User: The target is a YdhG-like domain-containing protein from Enterococcus, possibly just one domain of it, and the binder is a nanobody.

Target: MDSLYHELTQIIEEELQEKGQVYTIGKFTGLGWLFPAEVAGVPKVSLKQYEKTVNLYFFPKENGEPLFPKYESVFKKSNMGKSCLRLKNLNAEKIAAIRALLKKV

Starting nanobody: DVQLVESGGGLVQPGGSLRLSCAASGDIYDALDMGWYRQAPGKQRELVATITVDGIIYYADSVKGRFTISRDNAKNTVYLQMNSLRPEDTAVYYCNALIFLRDPDMGEYWGQGTLVTVSS

Structure prediction before any mutation:
Amino acid sequence: MDSLYHELTQIIEEELQEKGQVYTIGKFTGLGWLFPAEVAGVPKVSLKQYEKTVNLYFFPKENGEPLFPKYESVFKKSNMGKSCLRLKNLNAEKIAAIRALLKKV
Amino acid sequence: DVQLVESGGGLVQPGGSLRLSCAASGDIYDALDMGWYRQAPGKQRELVATITVDGIIYYADSVKGRFTISRDNAKNTVYLQMNSLRPEDTAVYYCNALIFLRDPDMGEYWGQGTLVTVSS
């Protein structure tokens, strides 16, 4: 079941006010948003379904500083990469954090 | 993790040429996008050129026709051939890459920079 993927897609589209587009670059295929005109084929936000997780890829910053470290209490550190949230479920706290992070992409 | 190491900077006269290289090393599944930015003293960092793993290229207007970006995907290495250099090209040149890691994560990485000085 991929209801998590569809729920995350809806959240992203609401916050970014655009529909995602399936894209492929090299060995990566995913759903992408905010394709910059000057860097062809590389969007700022990507979503990809994996076997056990849905992974959200983005680089939220505030005043030039990465924001992910501030959210370790919301997302377990083992589910956070440098630019990736590895999600198995959502709750209200995680959704609020994702919406806040999406405003800072 | 990933490191980007630039080389090839130096001092050159106006009208001269330099070739920059940047090699990415580490746990790389795919180097999705690689490119060059530059920063002159007192100025903002600006995009120079990018090239995707699929060969899609972008150039800033200020370098079109003079600079050529290329890459060797097997070596995860990007090159910038800089011809017809001008004093205005004087800057620290930074390699930038968007890397997909084997432990599935995506990261943006920067090199430490290589100085290009174009002067008589």
């Amino acid at each position: 079941m991929d209801s998590l993927y569809h729920e995350l897609t809806q959240i992203i589209e609401e916050e970014l006010q655009e529909k995602g587009q399936v894209y492929t670059i090299g060995k990566f295929t995913g759903l992408g948003w905010l394709f910059p005109a000057e860097v062809a084929g590389v969007p700022k936000v990507s979503l990809k379904q994996y076997e056990k997780t849905v992974n959200l890829y983005f680089f939220p910053k505030e005043n030039g500083e990465p924001l992910f470290p501030k959210y370790e209490s919301v997302f377990k550190k083992s589910n956070m990469g440098k630019s990736c949230l590895r999600l198995k479920n959502l709750n209200a706290e995680k959704i609020a954090a994702i919406r806040a992070l999406l405003k800072k992409v | 993790d990933v490191q980007l190491v630039e080389s090839g900077g130096g001092l050159v006269q106006p009208g001269g040429s330099l070739r920059l290289s940047c090699a990415a090393s580490g746990d790389i599944y795919d180097a999705l996008d690689m490119g060059w930015y530059r920063q002159a003293p007192g100025k903002q960092r600006e995009l120079v050129a990018t090239i995707t793993v699929d060969g899609i290229i972008y150039y800033a207007d200020s370098v079109k026709g003079r600079f050529t970006i290329s890459r060797d995907n097997a070596k995860n290495t990007v090159y910038l051939q800089m011809n017809s250099l001008r004093p205005e090209d004087t800057a620290v040149y930074y390699c930038n890459a968007l890397i997909f890691l084997r432990d599935p994560d995506m990261g943006e990485y920067w090199g430490q920079g290589t100085l290009v000085t174009v002067s008589s």

Where do they meet?

Model: The site spans strands and loops of the target, including hydrophobic Ile25, Phe28, Tyr57 and Phe59 and the loop from Gly81 to Ser83. All three binder CDRs touch it. Numbering is sequential along each chain, with no antibody scheme. Every structure and outcome here is a computed prediction, not a laboratory measurement.

User: Each variant changes the incumbent, the best binder so far. What does histidine in place of Asp105 do?

Model: It ranks far lower. In CDR3, Asp105 lies against the target's Gly81 and hydrogen-bonds to the backbone of Lys82. The variant has no reliable pose, perhaps because a bulky ring cannot replace a compact carboxylate there.

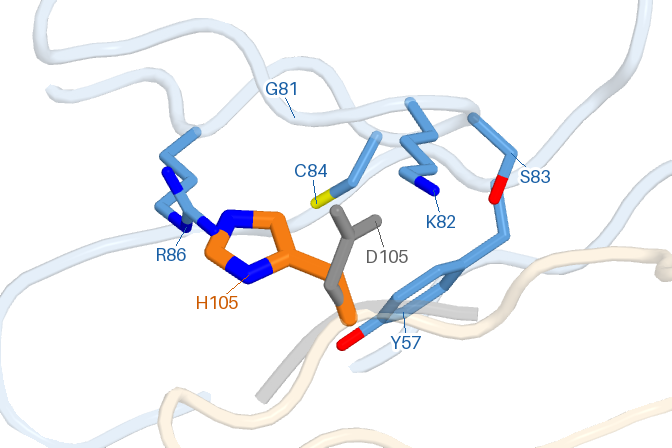
Histidine in place of Asp105, overlaid on the incumbent's pose near target Gly81 to Cys84, with the old side chain gray, the new orange and target residues blue. Each close-up shows one of several predicted models, with close polar atoms joined by dashes; the text goes by what most predictions agree on, which may be fewer bonds.

User: And serine in place of Met106?

Model: Predicted binding is greatly reduced. Met106 rests against the target's Phe28 and Tyr57, and its backbone bonds to Ser83. With serine the placement is uncertain; it is probably too short and polar to cover those rings.

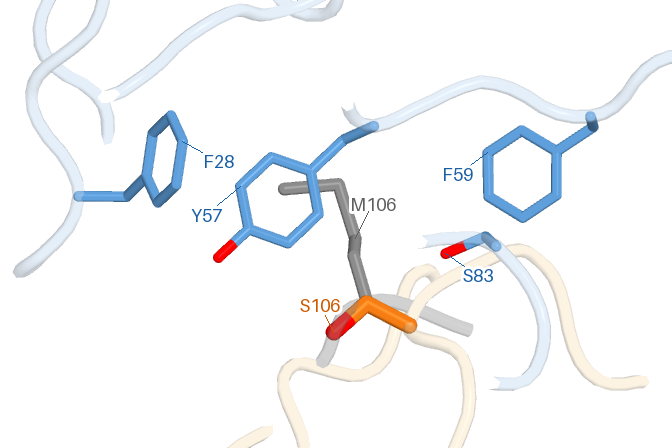
Serine in place of Met106, overlaid on the incumbent's pose near target Phe28, Tyr57 and Ser83.

User: What about isoleucine in place of Asp54, with asparagine in place of Tyr58?

Model: The pair ranks far lower, without a dependable pose. In CDR2, Asp54 hydrogen-bonds to the backbone of target Gly26, which an isoleucine side chain cannot do, and Tyr58 leans on target Glu38. Either loss could matter.

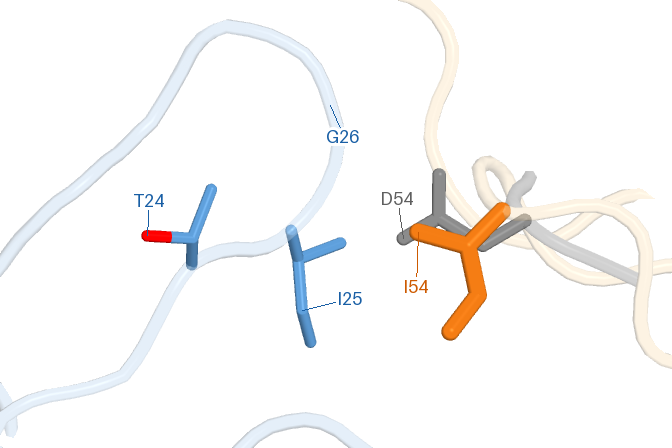
Isoleucine in place of Asp54, near target Thr24, Ile25 and Gly26.

User: Asparagine in place of Leu98, plus glutamine in place of Asp105?

Model: Predicted binding drops sharply, and no clear pose emerges. Leu98 in CDR3 touches the target's Val42 and Phe59, so the variant puts a polar group on a greasy patch while also removing the charge at 105. The effects cannot be separated.

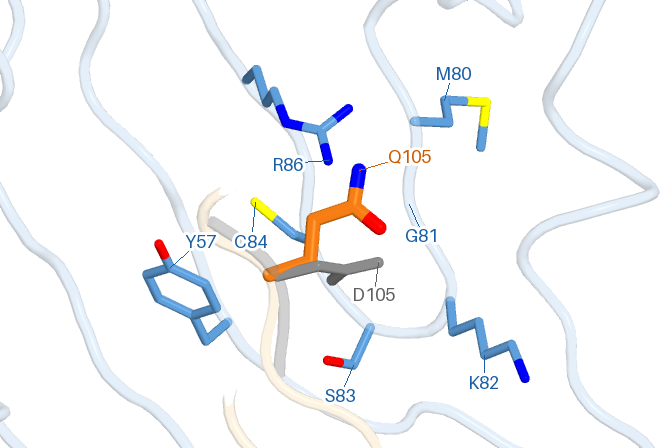
Glutamine in place of Asp105, overlaid on the incumbent's pose near target Met80 to Cys84.

User: Glutamate in place of Asp30?

Model: Predicted binding is essentially unchanged, and the incumbent stays. Like Asp30 in CDR1, glutamate touches target Lys27 and hydrogen-bonds to its backbone. It also reaches Gly26, but the binder's Tyr29 loses its backbone bond to Lys27, so gain and loss may cancel.

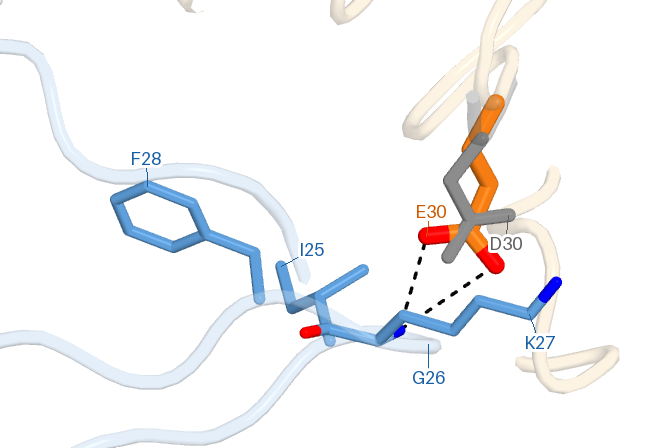
Glutamate in place of Asp30, near target Gly26 and Lys27.

User: Isoleucine in place of Leu98, with serine in place of Asp105?

Model: This ranks lower, and its pose is uncertain. Isoleucine offers target Val42 and Phe59 a differently branched hydrophobe, while serine offers the Lys82 backbone a shorter, neutral partner. Either swap may be responsible.

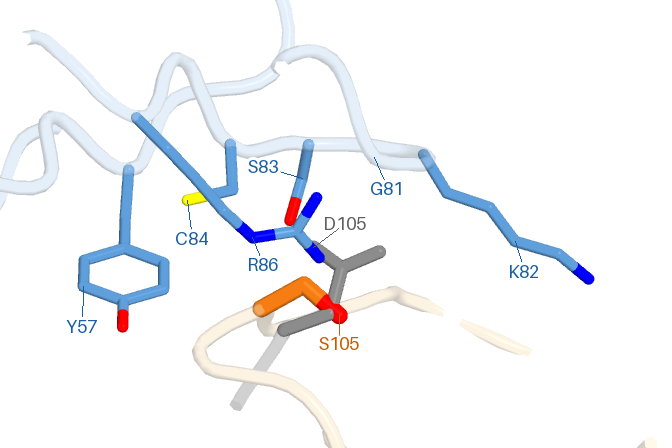
Serine in place of Asp105, overlaid on the incumbent's pose near target Gly81 to Cys84.

User: Leucine in place of Phe100?

Model: It ranks higher and becomes the incumbent. Phe100 in CDR3 touches the target's Phe28 and Tyr57, whereas leucine keeps only Phe28. The binder's Pro104 backbone now hydrogen-bonds to Tyr57, and Met106 bonds backbone to backbone with Ser83, though binder Thr52 and Ile56 loosen from target Ile25 and Ala40. The smaller side chain may let CDR3 settle more closely.

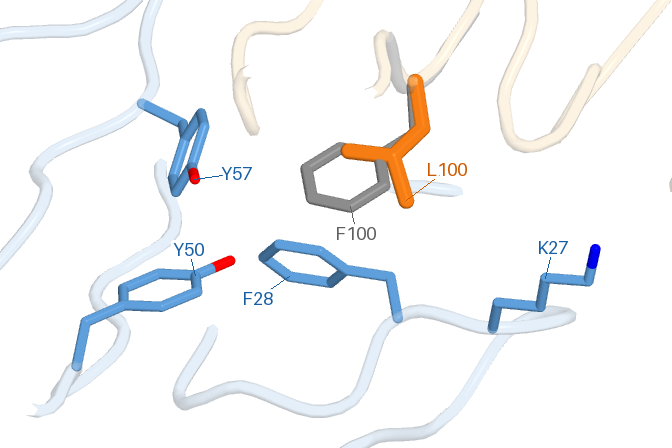
Leucine in place of Phe100, near target Phe28 and Tyr57.

User: Methionine in place of Leu32, and glutamate in place of Tyr109?

Model: Together they rank far lower and leave the pose unresolved. In the incumbent, Leu32 in CDR1 sits against target Ile25 and Phe28, and Tyr109 in CDR3 lies along Lys82. Losing either leucine's shape or tyrosine's flat ring could explain it.

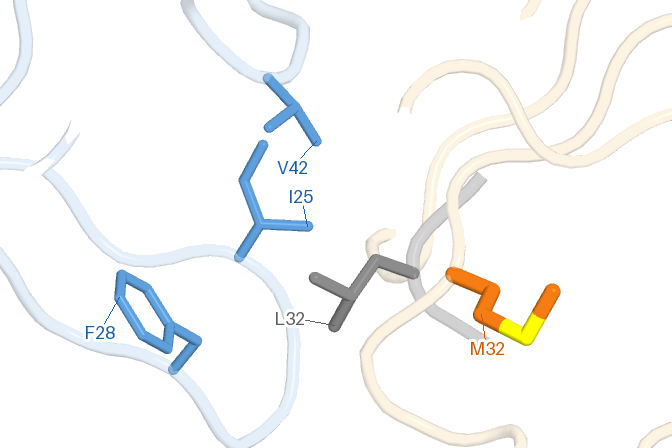
Methionine in place of Leu32, overlaid on the incumbent's pose near target Ile25 and Phe28.

User: Tryptophan in place of both Tyr29 and Asp30?

Model: Predicted binding is much reduced. Both original CDR1 residues touch target Lys27 and hydrogen-bond with it. The variant cannot be placed reliably, possibly because two large rings crowd that loop.

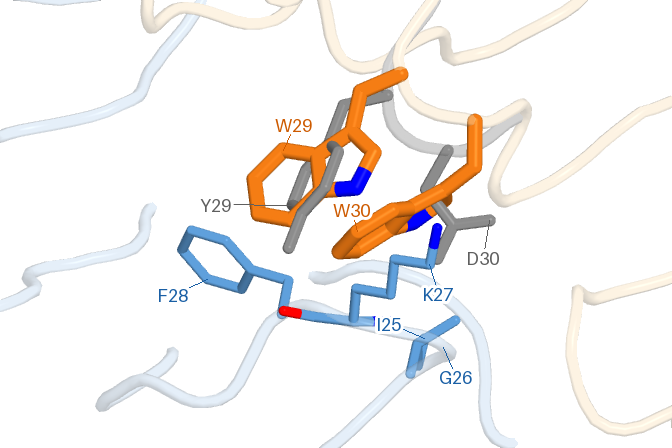
Tryptophans in place of Tyr29 and Asp30, overlaid on the incumbent's pose near target Gly26 and Lys27.

User: Isoleucine in place of Val53, with aspartate in place of Glu108?

Model: The variant ranks far lower. Isoleucine keeps valine's contact with target Ile25. Glu108 touches target Phe59 and forms a salt bridge with Lys61, but the shorter aspartate holds neither. The binder's Thr52 and Ile56 gain packing, while its Tyr29 and Asp30 lose their bonds to Lys27. Lost reach at 108 is a plausible cause, though neither swap is isolated.

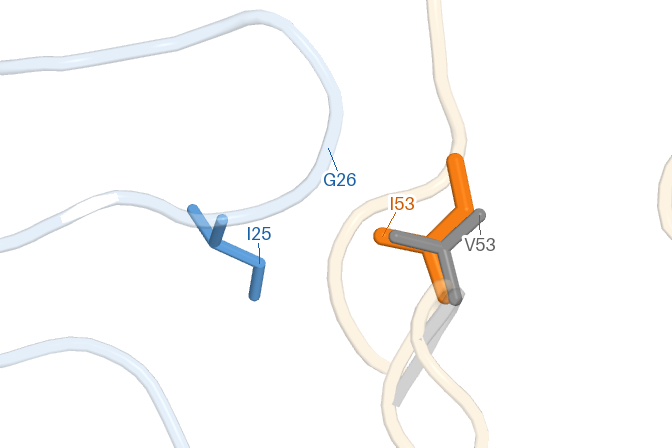
Isoleucine in place of Val53, near target Ile25 and Gly26.

User: Isoleucine in place of Asp30?

Model: Predicted binding falls steeply, with no trustworthy pose. Isoleucine's side chain cannot hydrogen-bond to the backbone of target Lys27. Since glutamate can and is tolerated, the position seems to need a polar, perhaps acidic, group.

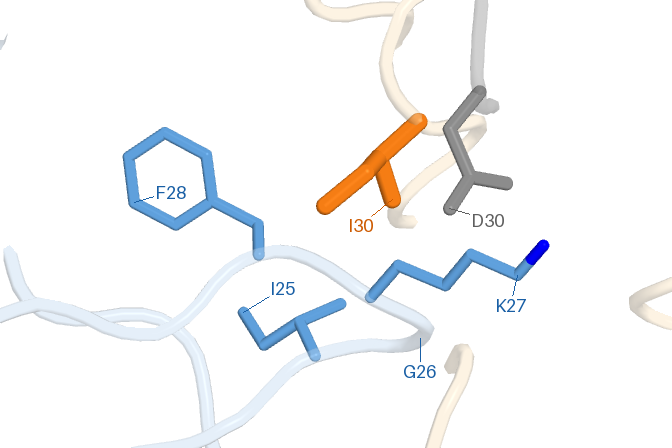
Isoleucine in place of Asp30, near target Gly26 and Lys27.

User: Glycine in place of Ile56, and asparagine in place of Asp103?

Model: Predicted binding is improved, and both swaps carry forward. Before and after, position 56 in CDR2 only grazes target Ala40, and 103 in CDR3 only brushes Arg86. The contacts do not explain the gain or show which swap provides it.

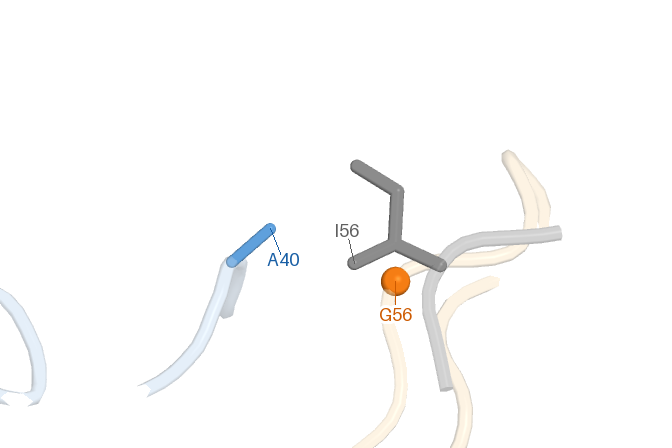
Glycine in place of Ile56, near target Ala40.

User: Then alanine in place of Gly56?

Model: It ranks about level, so glycine stays. The methyl group makes firmer contact with target Ala40. Binder Tyr58 also meets Glu38, and binder Asp105 adds contacts with Lys82 and Ser83. Extra contacts alone need not lift a design.

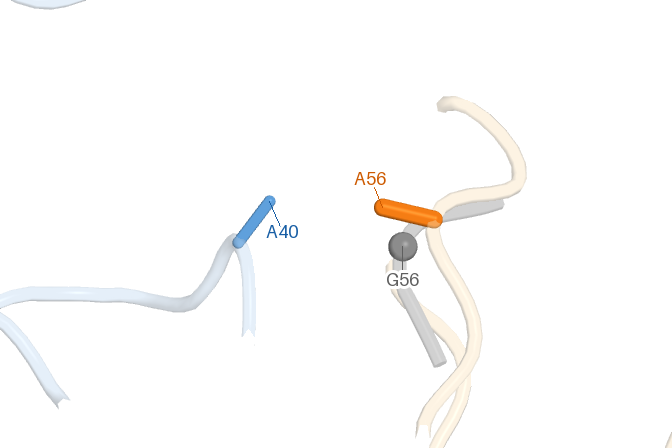
Alanine in place of Gly56, near target Ala40.

User: Alanine in place of Thr52?

Model: That ranks far lower. Thr52 in CDR2 only skims the target's Ile25, Ala40 and Gly41. Alanine settles against Ala40, and binder Leu32 loses target Phe28. These modest shifts hardly explain the drop; threonine may help shape its own loop.

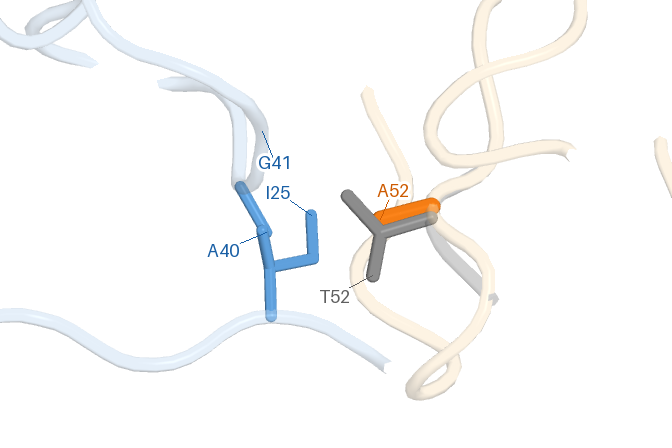
Alanine in place of Thr52, near target Ile25, Ala40 and Gly41.

User: Proline in place of Tyr29, with phenylalanine in place of Leu98?

Model: Predicted binding is heavily reduced, and the pose is in doubt. Proline could distort the backbone that bonds to target Lys27, and phenylalanine could overfill leucine's space beside Val42 and Phe59. Their shares are unknown.

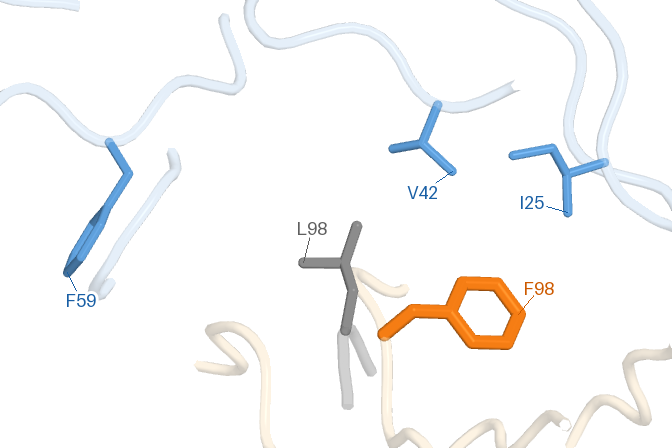
Phenylalanine in place of Leu98, near target Val42 and Phe59.

User: Aspartate in place of Thr52?

Model: It ranks far lower too. Aspartate presses on target Ile25, which threonine only skims, and binder Leu32 again loses Phe28. A charge beside a hydrophobe may be costly, but alanine's drop suggests that threonine's branched shape or hydroxyl matters in itself.

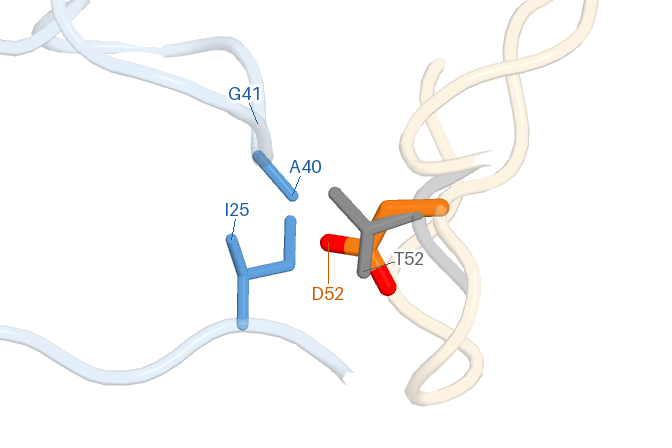
Aspartate in place of Thr52, near target Ile25, Ala40 and Gly41.

User: Phenylalanine in place of Tyr29?

Model: Predicted binding is greatly reduced, with no settled pose. Only a hydroxyl goes, and phenylalanine could in principle keep both the packing and the backbone bond with target Lys27. The contacts leave this unexplained.

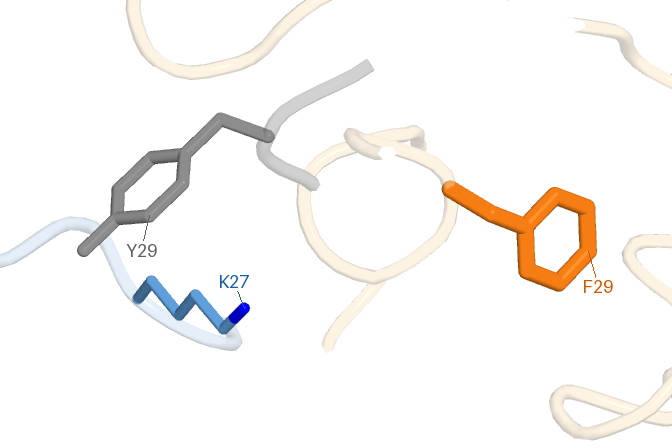
Phenylalanine in place of Tyr29, overlaid on the incumbent's pose near target Lys27.

User: Asparagine in place of Asp33?

Model: This ranks higher and takes over as incumbent. Asp33 in CDR1 scarcely reaches target Val42, whereas asparagine nestles against Val39. The binder's Leu47 and Thr50 gain packing and a hydrogen bond, respectively, with target Glu38, and its Asp1 forms a salt bridge with Lys82. Binder Leu32, Tyr58 and Leu98 give up target Phe28, Val39 and Val42, in that order. A neutral amide probably suits these valines and nearby Glu38 better than a negative charge does.

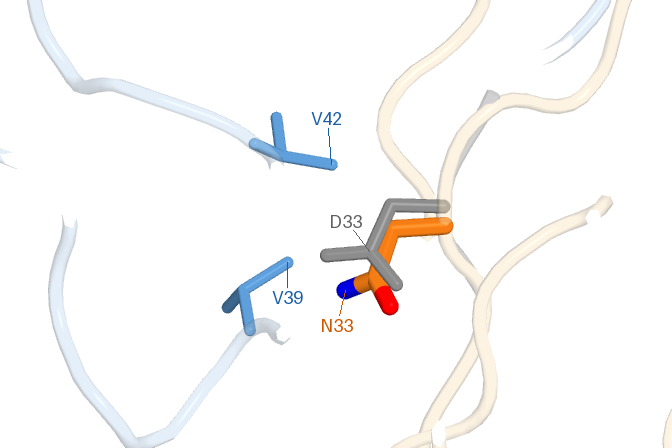
Asparagine in place of Asp33, near target Val39 and Val42.

User: Glycine in place of Asp105?

Model: The variant ranks far lower. In the incumbent, Asp105 hydrogen-bonds to the target backbone at Lys82, Ser83 and Cys84, and to the Ser83 side chain. Glycine only brushes Tyr57 and Arg86, and binder Asp1 loses its salt bridge. The carboxylate appears to anchor this target loop, consistent with every other swap here.

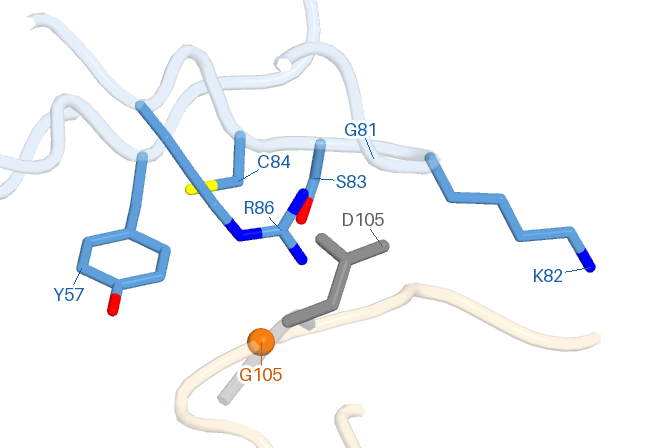
Glycine in place of Asp105, near target Tyr57, Gly81 to Cys84 and Arg86.

User: Which design is best overall?

Model: The one carrying leucine in place of Phe100, glycine in place of Ile56, asparagine in place of Asp103 and asparagine in place of Asp33. It ranks far higher than the start, with a confidently predicted interface.

Final nanobody: DVQLVESGGGLVQPGGSLRLSCAASGDIYDALNMGWYRQAPGKQRELVATITVDGGIYYADSVKGRFTISRDNAKNTVYLQMNSLRPEDTAVYYCNALILLRNPDMGEYWGQGTLVTVSS

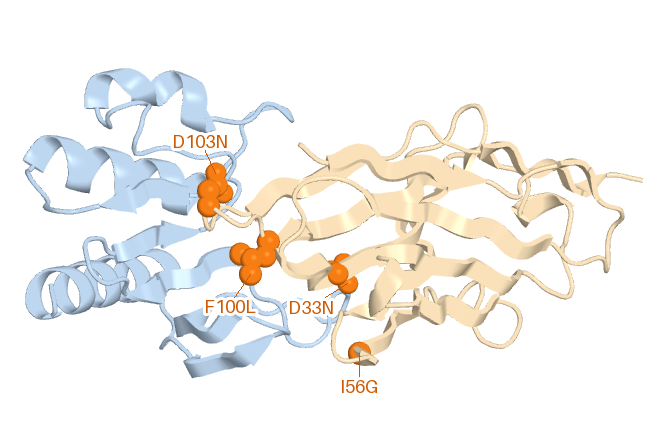
The whole final complex, with the target pale blue, the binder pale orange and side chains that differ from the start as orange spheres.

User: What does this target want from a binder?

Model: The predictions favor polar anchors around a hydrophobic center. Binder Asp105 grips the target backbone from Lys82 to Cys84, and aspartate or glutamate at 30 holds that of Lys27, with Tyr29 alongside. Met106 covers the target's Phe28 and Tyr57, with leucine preferred to phenylalanine at 100. Facing target Val39, the predictions favor neutral asparagine at 33 and threonine at 52, while 56 can be glycine or alanine.

Binder Leu32, Val53, Asp54, Tyr58, Leu98, Glu108 and Tyr109 also look worth keeping, though they change only in paired swaps. The main things to avoid are removing the carboxylate at 105, putting a hydrophobe at 30, shrinking Met106 to a polar stub, and assuming that Tyr29 or Thr52 will tolerate a small change.